The target is a phosphoribosylpyrophosphate synthetase from Candidatus Muproteobacteria, or possibly one domain of it. The site spans strands and loops where acidic side chains lie beside hydrophobic ones, and the binder is a nanobody of 117 residues.

Target sequence: MDVMSVNRYETVTEAVQALKARGYAIAFEPVHAGLFDPQRGTIVDAPALQLVEFHRFEGETDPDDMAVIYVFEARDGRRGYVIDAYGPYADPLLGELLTRLGAGASP

Starting nanobody: QVQLAESGGGLVQPGGSLRLSCSASGGISVPRTVGWYRQAPGKQRELVASITLRIFGITNYADSVKGRFTISRDNVEKRVYLEMNNLKPEDTAVYYCNALTTSDVYWGQGTQVTVSS

Predicted structure:
Amino acid sequence: MDVMSVNRYETVTEAVQALKARGYAIAFEPVHAGLFDPQRGTIVDAPALQLVEFHRFEGETDPDDMAVIYVFEARDGRRGYVIDAYGPYADPLLGELLTRLGAGASP
Amino acid sequence: QVQLAESGGGLVQPGGSLRLSCSASGGISVPRTVGWYRQAPGKQRELVASITLRIFGITNYADSVKGRFTISRDNVEKRVYLEMNNLKPEDTAVYYCNALTTSDVYWGQGTQVTVSS
Repeated sequence: MDVMSVNRYETVTEAVQALKARGYAIAFEPVHAGLFDPQRGTIVDAPALQLVEFHRFEGETDPDDMAVIYVFEARDGRRGYVIDAYGPYADPLLGELLTRLGAGASP
Repeated sequence: QVQLAESGGGLVQPGGSLRLSCSASGGISVPRTVGWYRQAPGKQRELVASITLRIFGITNYADSVKGRFTISRDNVEKRVYLEMNNLKPEDTAVYYCNALTTSDVYWGQGTQVTVSS
């Protein structure tokens, strides 16, 4: 099942605010086993996660401004996002996670 | 091995300010995220502020502290700070820092902040 970029926002900040309004409020962080939930101080293991959508931002001035927001749901109902760079500064742990989730359309 | 240490707590009057500091020893790898949490008597520990050290330096704050607290990082001294202004009695708690690596989370022992009218 392919997930495509649905981004309609000009900035990461705008997108995050909109995602929070939709209930995707947890700012997850990639770790080896899955995603760390800073609100609870716990890790959600990869098998319990689903990638819902992602938002790609293509900076016009600097490749280092190129960002992507991945939106996740956990099996227990937690909803949140991960912000990453794409290209040479992308987080390899997130890339490995996305491969395990079968989201091969991701950068 | 890895040890986190909080400092800067104390007794302060309402409206006052404190700056907490979090430092690490024992050979911790570069953390992905550093967070400040607090726990008041009889309550669950709650996230106060976090800073992502992986990308963009993104910060997040609990709604109850927005505009009053600022999390920041000193890359030279390898410290993370929580600047707390306009303190209120409801900010009274033990404050903890934590650090997230690729695999583990580490916690400090805590520092008491008391805001007394």

Residues are numbered sequentially along each chain, without an antibody numbering scheme. All structures and changes in binding described here come from computation, with no laboratory measurement.

At the start, the binder's Arg32 in CDR1 forms a salt bridge with target Asp91, and its Arg54 in CDR2 pairs with target Glu29, Asp84 and Asp91. In CDR3, Leu100 rests against target Glu29, Val31 and Phe36. Each candidate is made by mutating the template, meaning the best nanobody so far.

What happens on changing isoleucine 58 to valine and threonine 102 to glutamate?

The modelled interface improves, and this candidate becomes the template. Glu102 keeps the backbone hydrogen bond to target His32 and the contact with Leu93, and adds another hydrogen bond to His32. The shorter Val58 loses touch with target Ile83, while binder Arg32 gains a salt bridge to target Glu29. The new polar contacts may outweigh the lost packing, but neither mutation can be credited alone.

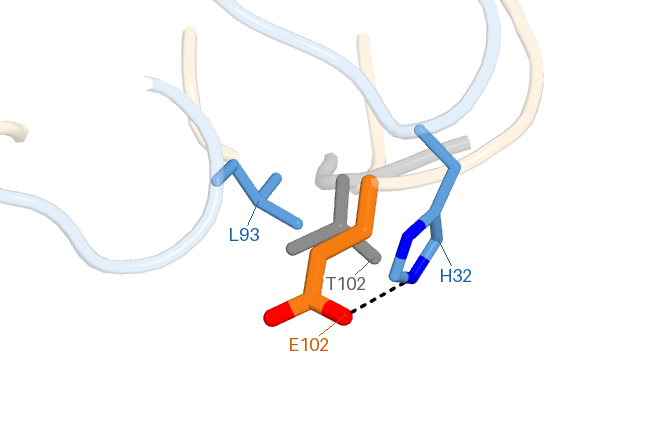
Threonine 102 to glutamate beside target His32 and Leu93, with the old side chain gray, the new one orange and target residues blue. Here and below, any dashes link polar atoms that lie close in one sampled model; only those that persist from model to model count as bonds in the text.

How does the design respond to threonine 33 to arginine with threonine 52 to asparagine?

It comes out behind in the prediction. Arg33 lies against target Phe36 and Pro38, whereas threonine only grazes the surface, and position 52 stays at the fringe of target Glu29. However, binder Arg32 and Arg54 both lose their salt bridges to Glu29, which probably costs more than the packing adds.

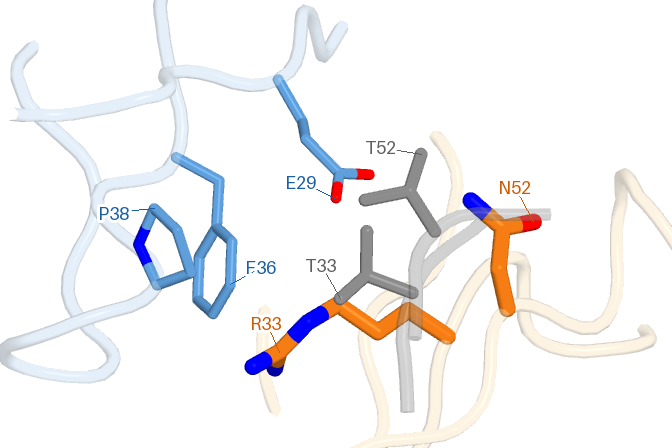
Threonine 33 to arginine and threonine 52 to asparagine, near target Glu29, Phe36 and Pro38.

What about threonine 33 to leucine with valine 105 to glutamine?

The predicted effect is positive, and both mutations enter the template. Leu33 turns a marginal contact into packing against target Glu29, Phe36 and Pro38, where the two rings suit a nonpolar side chain. In CDR3, Gln105 retains valine's contact with target Phe36 and adds a hydrogen bond to the Gly41 backbone. Either mutation may contribute, and the gain comes despite binder Arg54 losing its salt bridge to target Asp91.

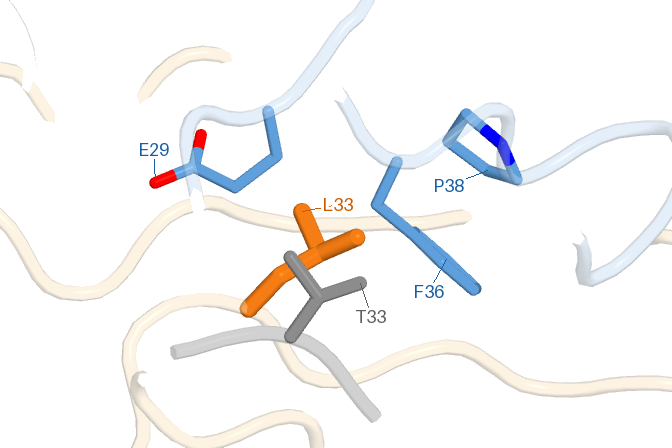
Threonine 33 to leucine, with target Glu29, Phe36 and Pro38.

What follows from arginine 32 to lysine and leucine 100 to lysine?

The modelled interface deteriorates sharply, and the nanobody can no longer be placed reliably. In the template, Arg32 pairs with target Glu29 and Asp91, and Leu100 covers target Val31 and Phe36. Putting a charge on that hydrophobic patch is a plausible cause, though there are no dependable new contacts to examine.

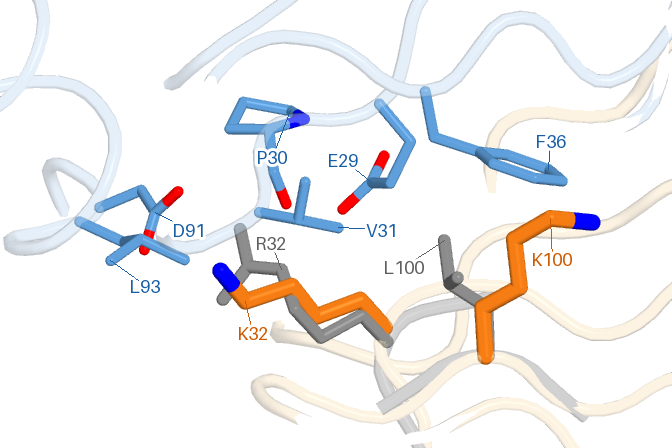
Arginine 32 to lysine and leucine 100 to lysine, laid onto the template's pose near target Glu29, Val31, Phe36 and Asp91.

What does threonine 101 to tyrosine do?

The prediction is essentially unchanged, so the template stays. Either side chain at this CDR3 position merely brushes target Val31. Elsewhere, binder Arg54 regains its salt bridge to target Asp91 while binder Leu33 and Gln105 slip off target Phe36, shifts that may offset each other.

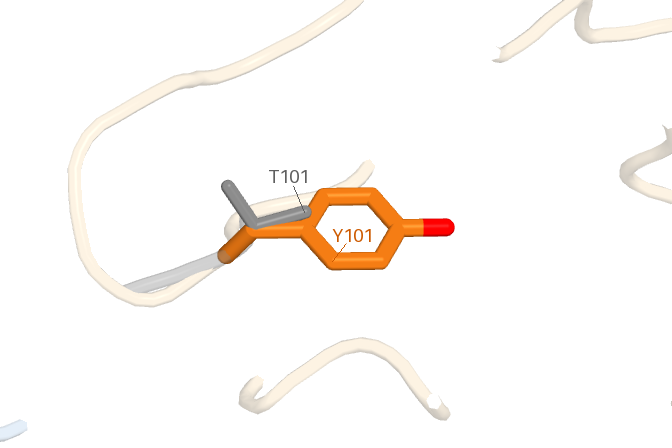
Threonine 101 to tyrosine, with no target residue near enough to draw.

How do leucine 33 to tyrosine and glutamate 102 to aspartate fare together?

Their predicted effect is negative. Tyr33 touches the same target residues as leucine. Asp102 keeps the backbone bond to target His32 but packs against Leu93 instead of the histidine. With small gains and losses elsewhere, the contacts offer no clear explanation.

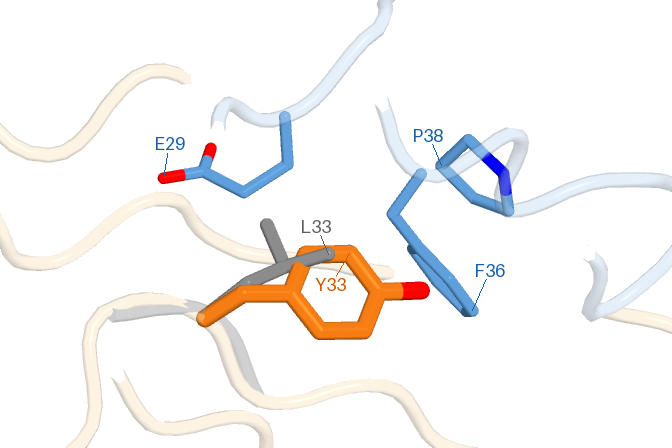
Leucine 33 to tyrosine beside target Glu29, Phe36 and Pro38.

Within CDR2, what is the effect of arginine 54 to tryptophan and phenylalanine 56 to serine?

The modelled interface deteriorates. Trp54 leans on target Asp91 and Pro92 but lacks arginine's salt bridges to Glu29 and Asp84 and its hydrogen bond to the Ile83 backbone. The small Ser56 gives up phenylalanine's packing against target Ala67, Asp84 and Ala85. Either loss could be responsible.

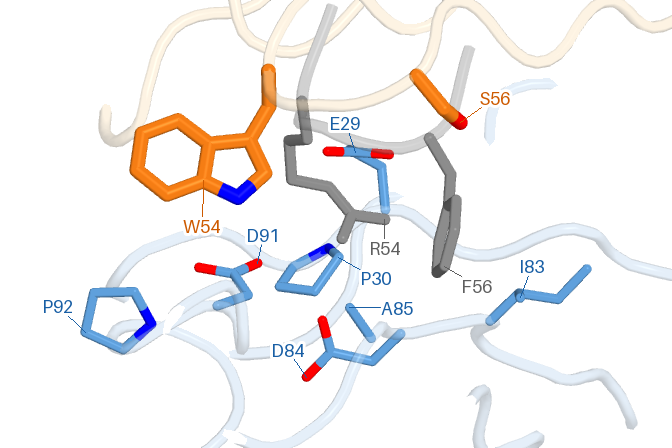
Arginine 54 to tryptophan and phenylalanine 56 to serine, near target Glu29, Asp84, Ala85, Asp91 and Pro92.

What does arginine 32 to lysine do on its own?

This candidate falls behind the template in the prediction. Lys32 preserves the salt bridges to target Glu29 and Asp91 but loses the hydrogen bond to the Pro30 backbone, and neighbouring binder Leu33 leaves target Phe36 and Pro38. Charge alone seems insufficient, perhaps because arginine's broad guanidinium group can reach more partners at once.

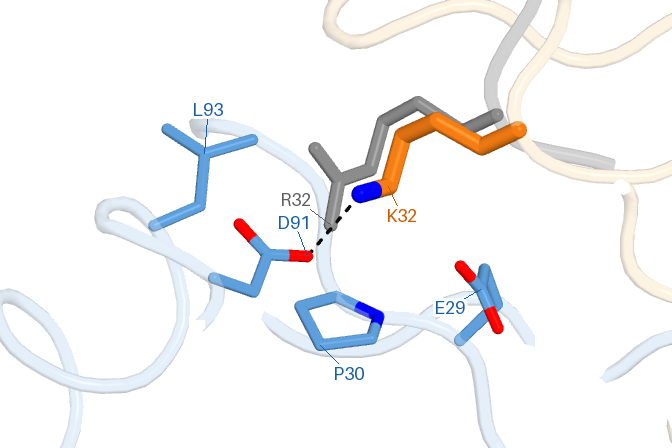
Arginine 32 to lysine among target Glu29, Pro30, Asp91 and Leu93.

And valine 58 to isoleucine, which restores the starting residue?

The predicted effect is neutral, and the template keeps Val58. In this background both side chains touch target Ile83, so the extra methylene appears to add little.

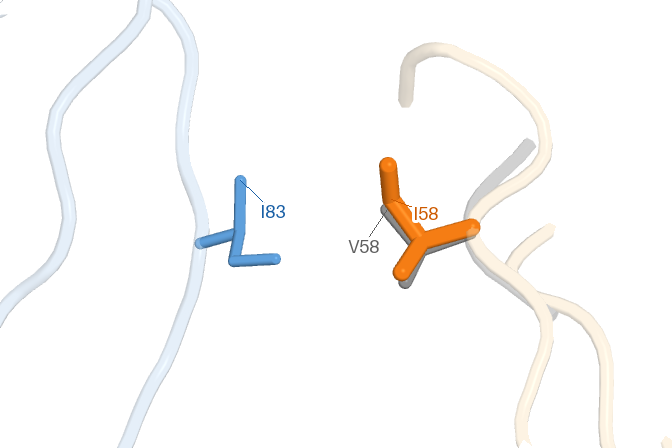
Valine 58 to isoleucine next to target Ile83.

Where does a candidate with leucine 33 to valine and arginine 54 to serine stand?

It comes out far behind in the prediction. Val33 still meets target Glu29 and Phe36 but no longer reaches Pro38. Ser54 makes no lasting contact, leaving target Glu29, Asp84 and the Ile83 backbone without this arginine's bonds. That loss is probably a major cost, although the shorter residue at 33 may share the blame.

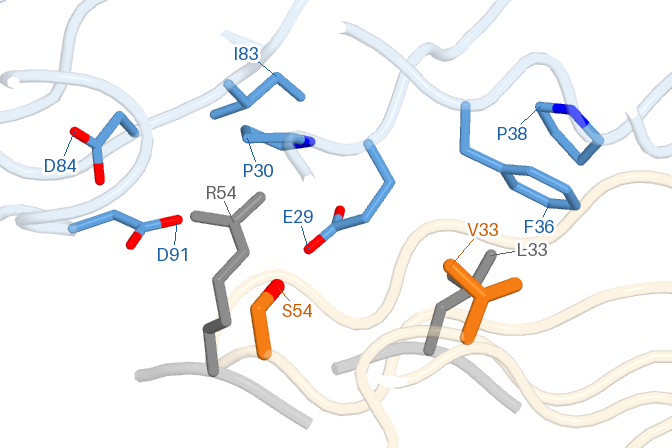
Leucine 33 to valine and arginine 54 to serine, with target Glu29, Phe36, Pro38, Ile83 and Asp84.

What results from arginine 32 to valine with glutamate 102 to lysine?

The predicted effect is strongly negative. Val32 touches target Glu29 but cannot supply arginine's salt bridges or its hydrogen bond to target Pro30. Lys102 retains the backbone bond and packing with target His32 and also touches Leu93. The contacts point toward position 32, though the charge reversal at 102 may matter too.

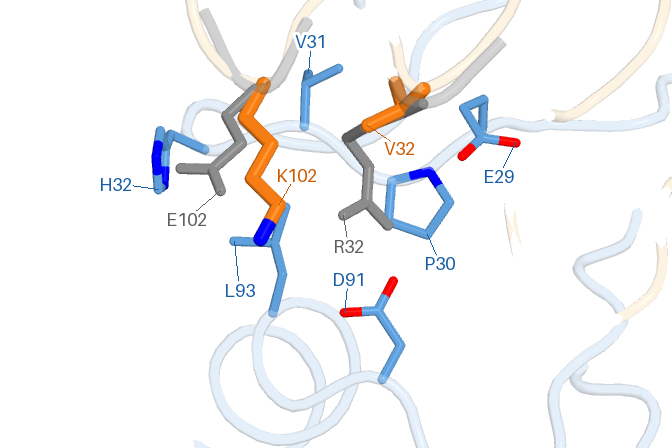
Arginine 32 to valine and glutamate 102 to lysine, near target Glu29, Pro30, His32, Asp91 and Leu93.

How does arginine 54 to histidine compare with the template?

Here the modelled interface deteriorates. His54 hydrogen bonds to target Glu29, but the salt bridges to Glu29 and Asp84 and the bond to the Ile83 backbone disappear. Histidine is shorter and mostly uncharged, which suggests that this acidic spot calls for reach and positive charge.

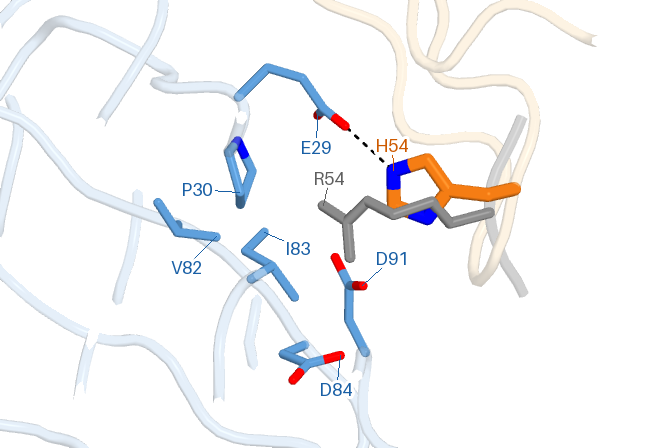
Arginine 54 to histidine, with target Glu29, Ile83, Asp84 and Asp91.

What comes of phenylalanine 56 to leucine?

The candidate comes out ahead in the prediction and becomes the template. Leu56 keeps the contacts with target Asp84 and Ala85 and exchanges Ala67 for Ile83. As the only mutation it earns the credit, possibly because a branched aliphatic side chain fits against Ile83 better than a flat ring does.

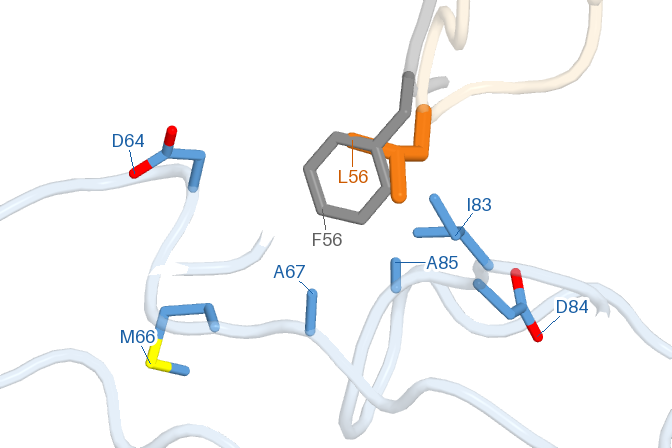
Phenylalanine 56 to leucine beside target Ala67, Ile83, Asp84 and Ala85.

What happens with proline 31 to leucine and leucine 56 to tyrosine?

The pair has a negative predicted effect. Position 31 in CDR1 has no stable contact with the target either way. Tyr56 touches target Ala67 and Ile83 but leaves Asp84 and Ala85. This fits a preference for leucine over a ring, although removing the proline could also alter CDR1.

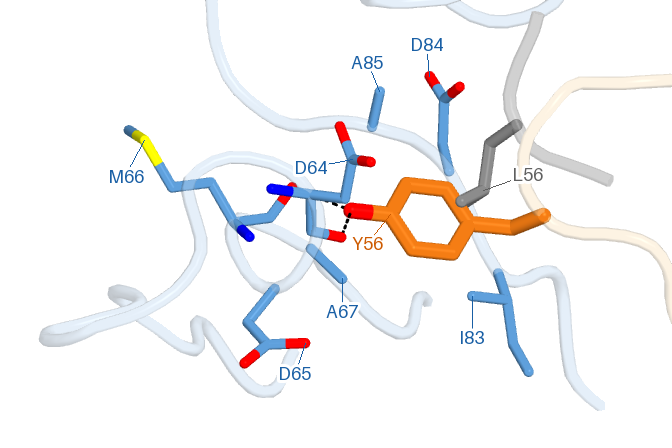
Leucine 56 to tyrosine near target Ala67, Ile83, Asp84 and Ala85.

How about leucine 56 to glutamine with leucine 100 to tryptophan?

The modelled interface deteriorates greatly. The polar Gln56 only skims target Ala67 and Asp84, giving up leucine's packing. Trp100 keeps target Val31 and Phe36 and trades Glu29 for Ile43, while binder Gln105 loses its hold on target Phe36 and Gly41. Lost packing at 56 and crowding by the large indole are both plausible causes.

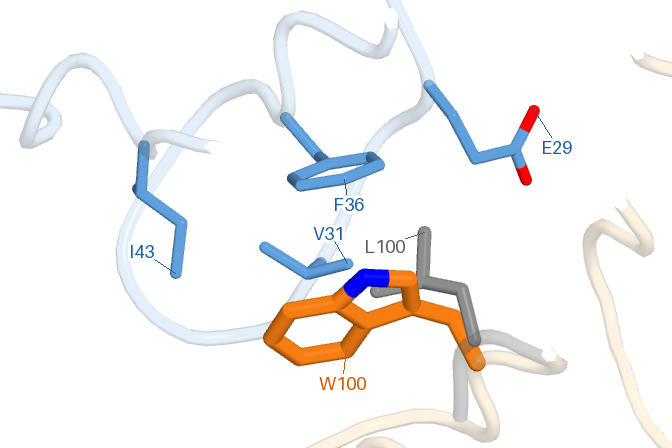
Leucine 100 to tryptophan among target Glu29, Val31, Phe36 and Ile43.

What is the outcome of arginine 32 to glutamate with arginine 54 to lysine?

The prediction puts this candidate far behind, with no trustworthy bound arrangement. In the template, these arginines between them pair with target Glu29, Asp84 and Asp91. Glu32 would probably be repelled by that acidic cluster, and Lys54 may not reproduce arginine's hydrogen bonding.

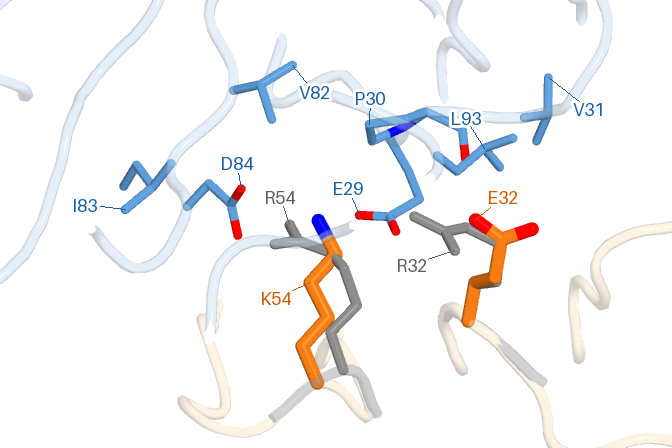
Arginine 32 to glutamate and arginine 54 to lysine, laid onto the template's pose near target Glu29, Pro30, Ile83 and Asp84.

What do isoleucine 55 to glutamate and glutamate 102 to methionine do?

The candidate comes out about level in the prediction, and neither mutation is kept. Glu55 touches target Tyr89, as isoleucine does. Met102 adds contact with target Leu93 and preserves the bond to His32, which runs between backbones and so needs no particular side chain.

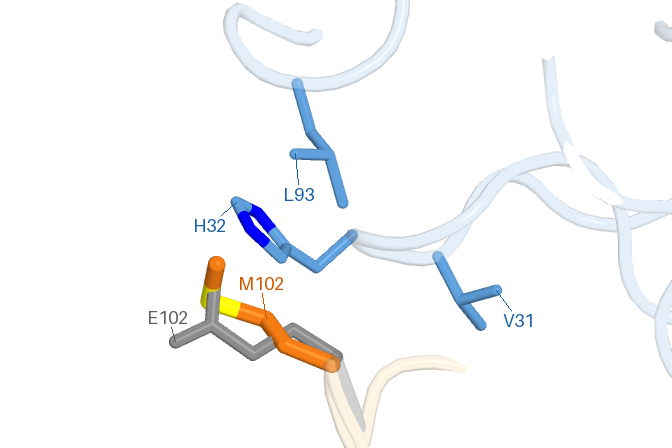
Glutamate 102 to methionine, with target Val31, His32 and Leu93.

The best design overall carries threonine 33 to leucine, phenylalanine 56 to leucine, isoleucine 58 to valine, threonine 102 to glutamate and valine 105 to glutamine. It comes out far ahead of the starting nanobody in the prediction, with a confidently modelled interface.

Its sequence: QVQLAESGGGLVQPGGSLRLSCSASGGISVPRLVGWYRQAPGKQRELVASITLRILGVTNYADSVKGRFTISRDNVEKRVYLEMNNLKPEDTAVYYCNALTESDQYWGQGTQVTVSS

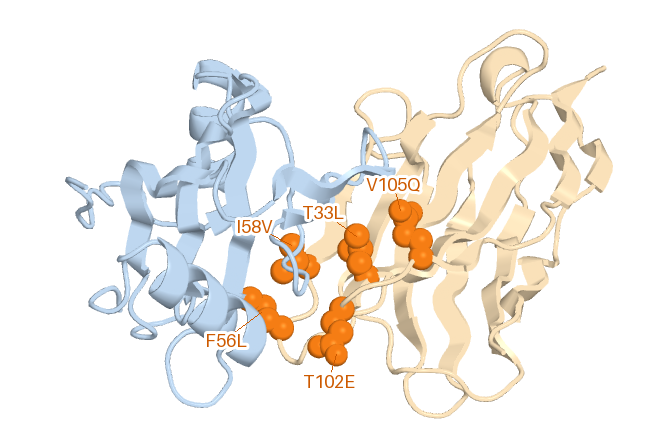
The whole final complex, with the target pale blue, the binder pale orange and side chains that differ from the start as orange spheres.

Against this target, the predictions favor arginine at binder positions 32 and 54, where it both pairs with the target's cluster of Glu29, Asp84 and Asp91 and hydrogen bonds to the target backbone. Around this charged centre they favor medium-sized hydrophobic residues: Leu56 against target Ile83 and Ala85, Leu33 against target Phe36 and Pro38, and Leu100 against target Val31 and Phe36. Of these leucines, only Leu56 is supported by a mutation made alone.

The favored design also bonds to the target backbone at Gly41 through binder Gln105, and at His32 through the backbone of binder position 102. Binder positions 55, 58 and 101 appear tolerant of the substitutions tried. The predictions argue against replacing either arginine, even with lysine at 32. Less certainly, they discourage polar or aromatic residues at 56 and charged or very bulky ones at 100.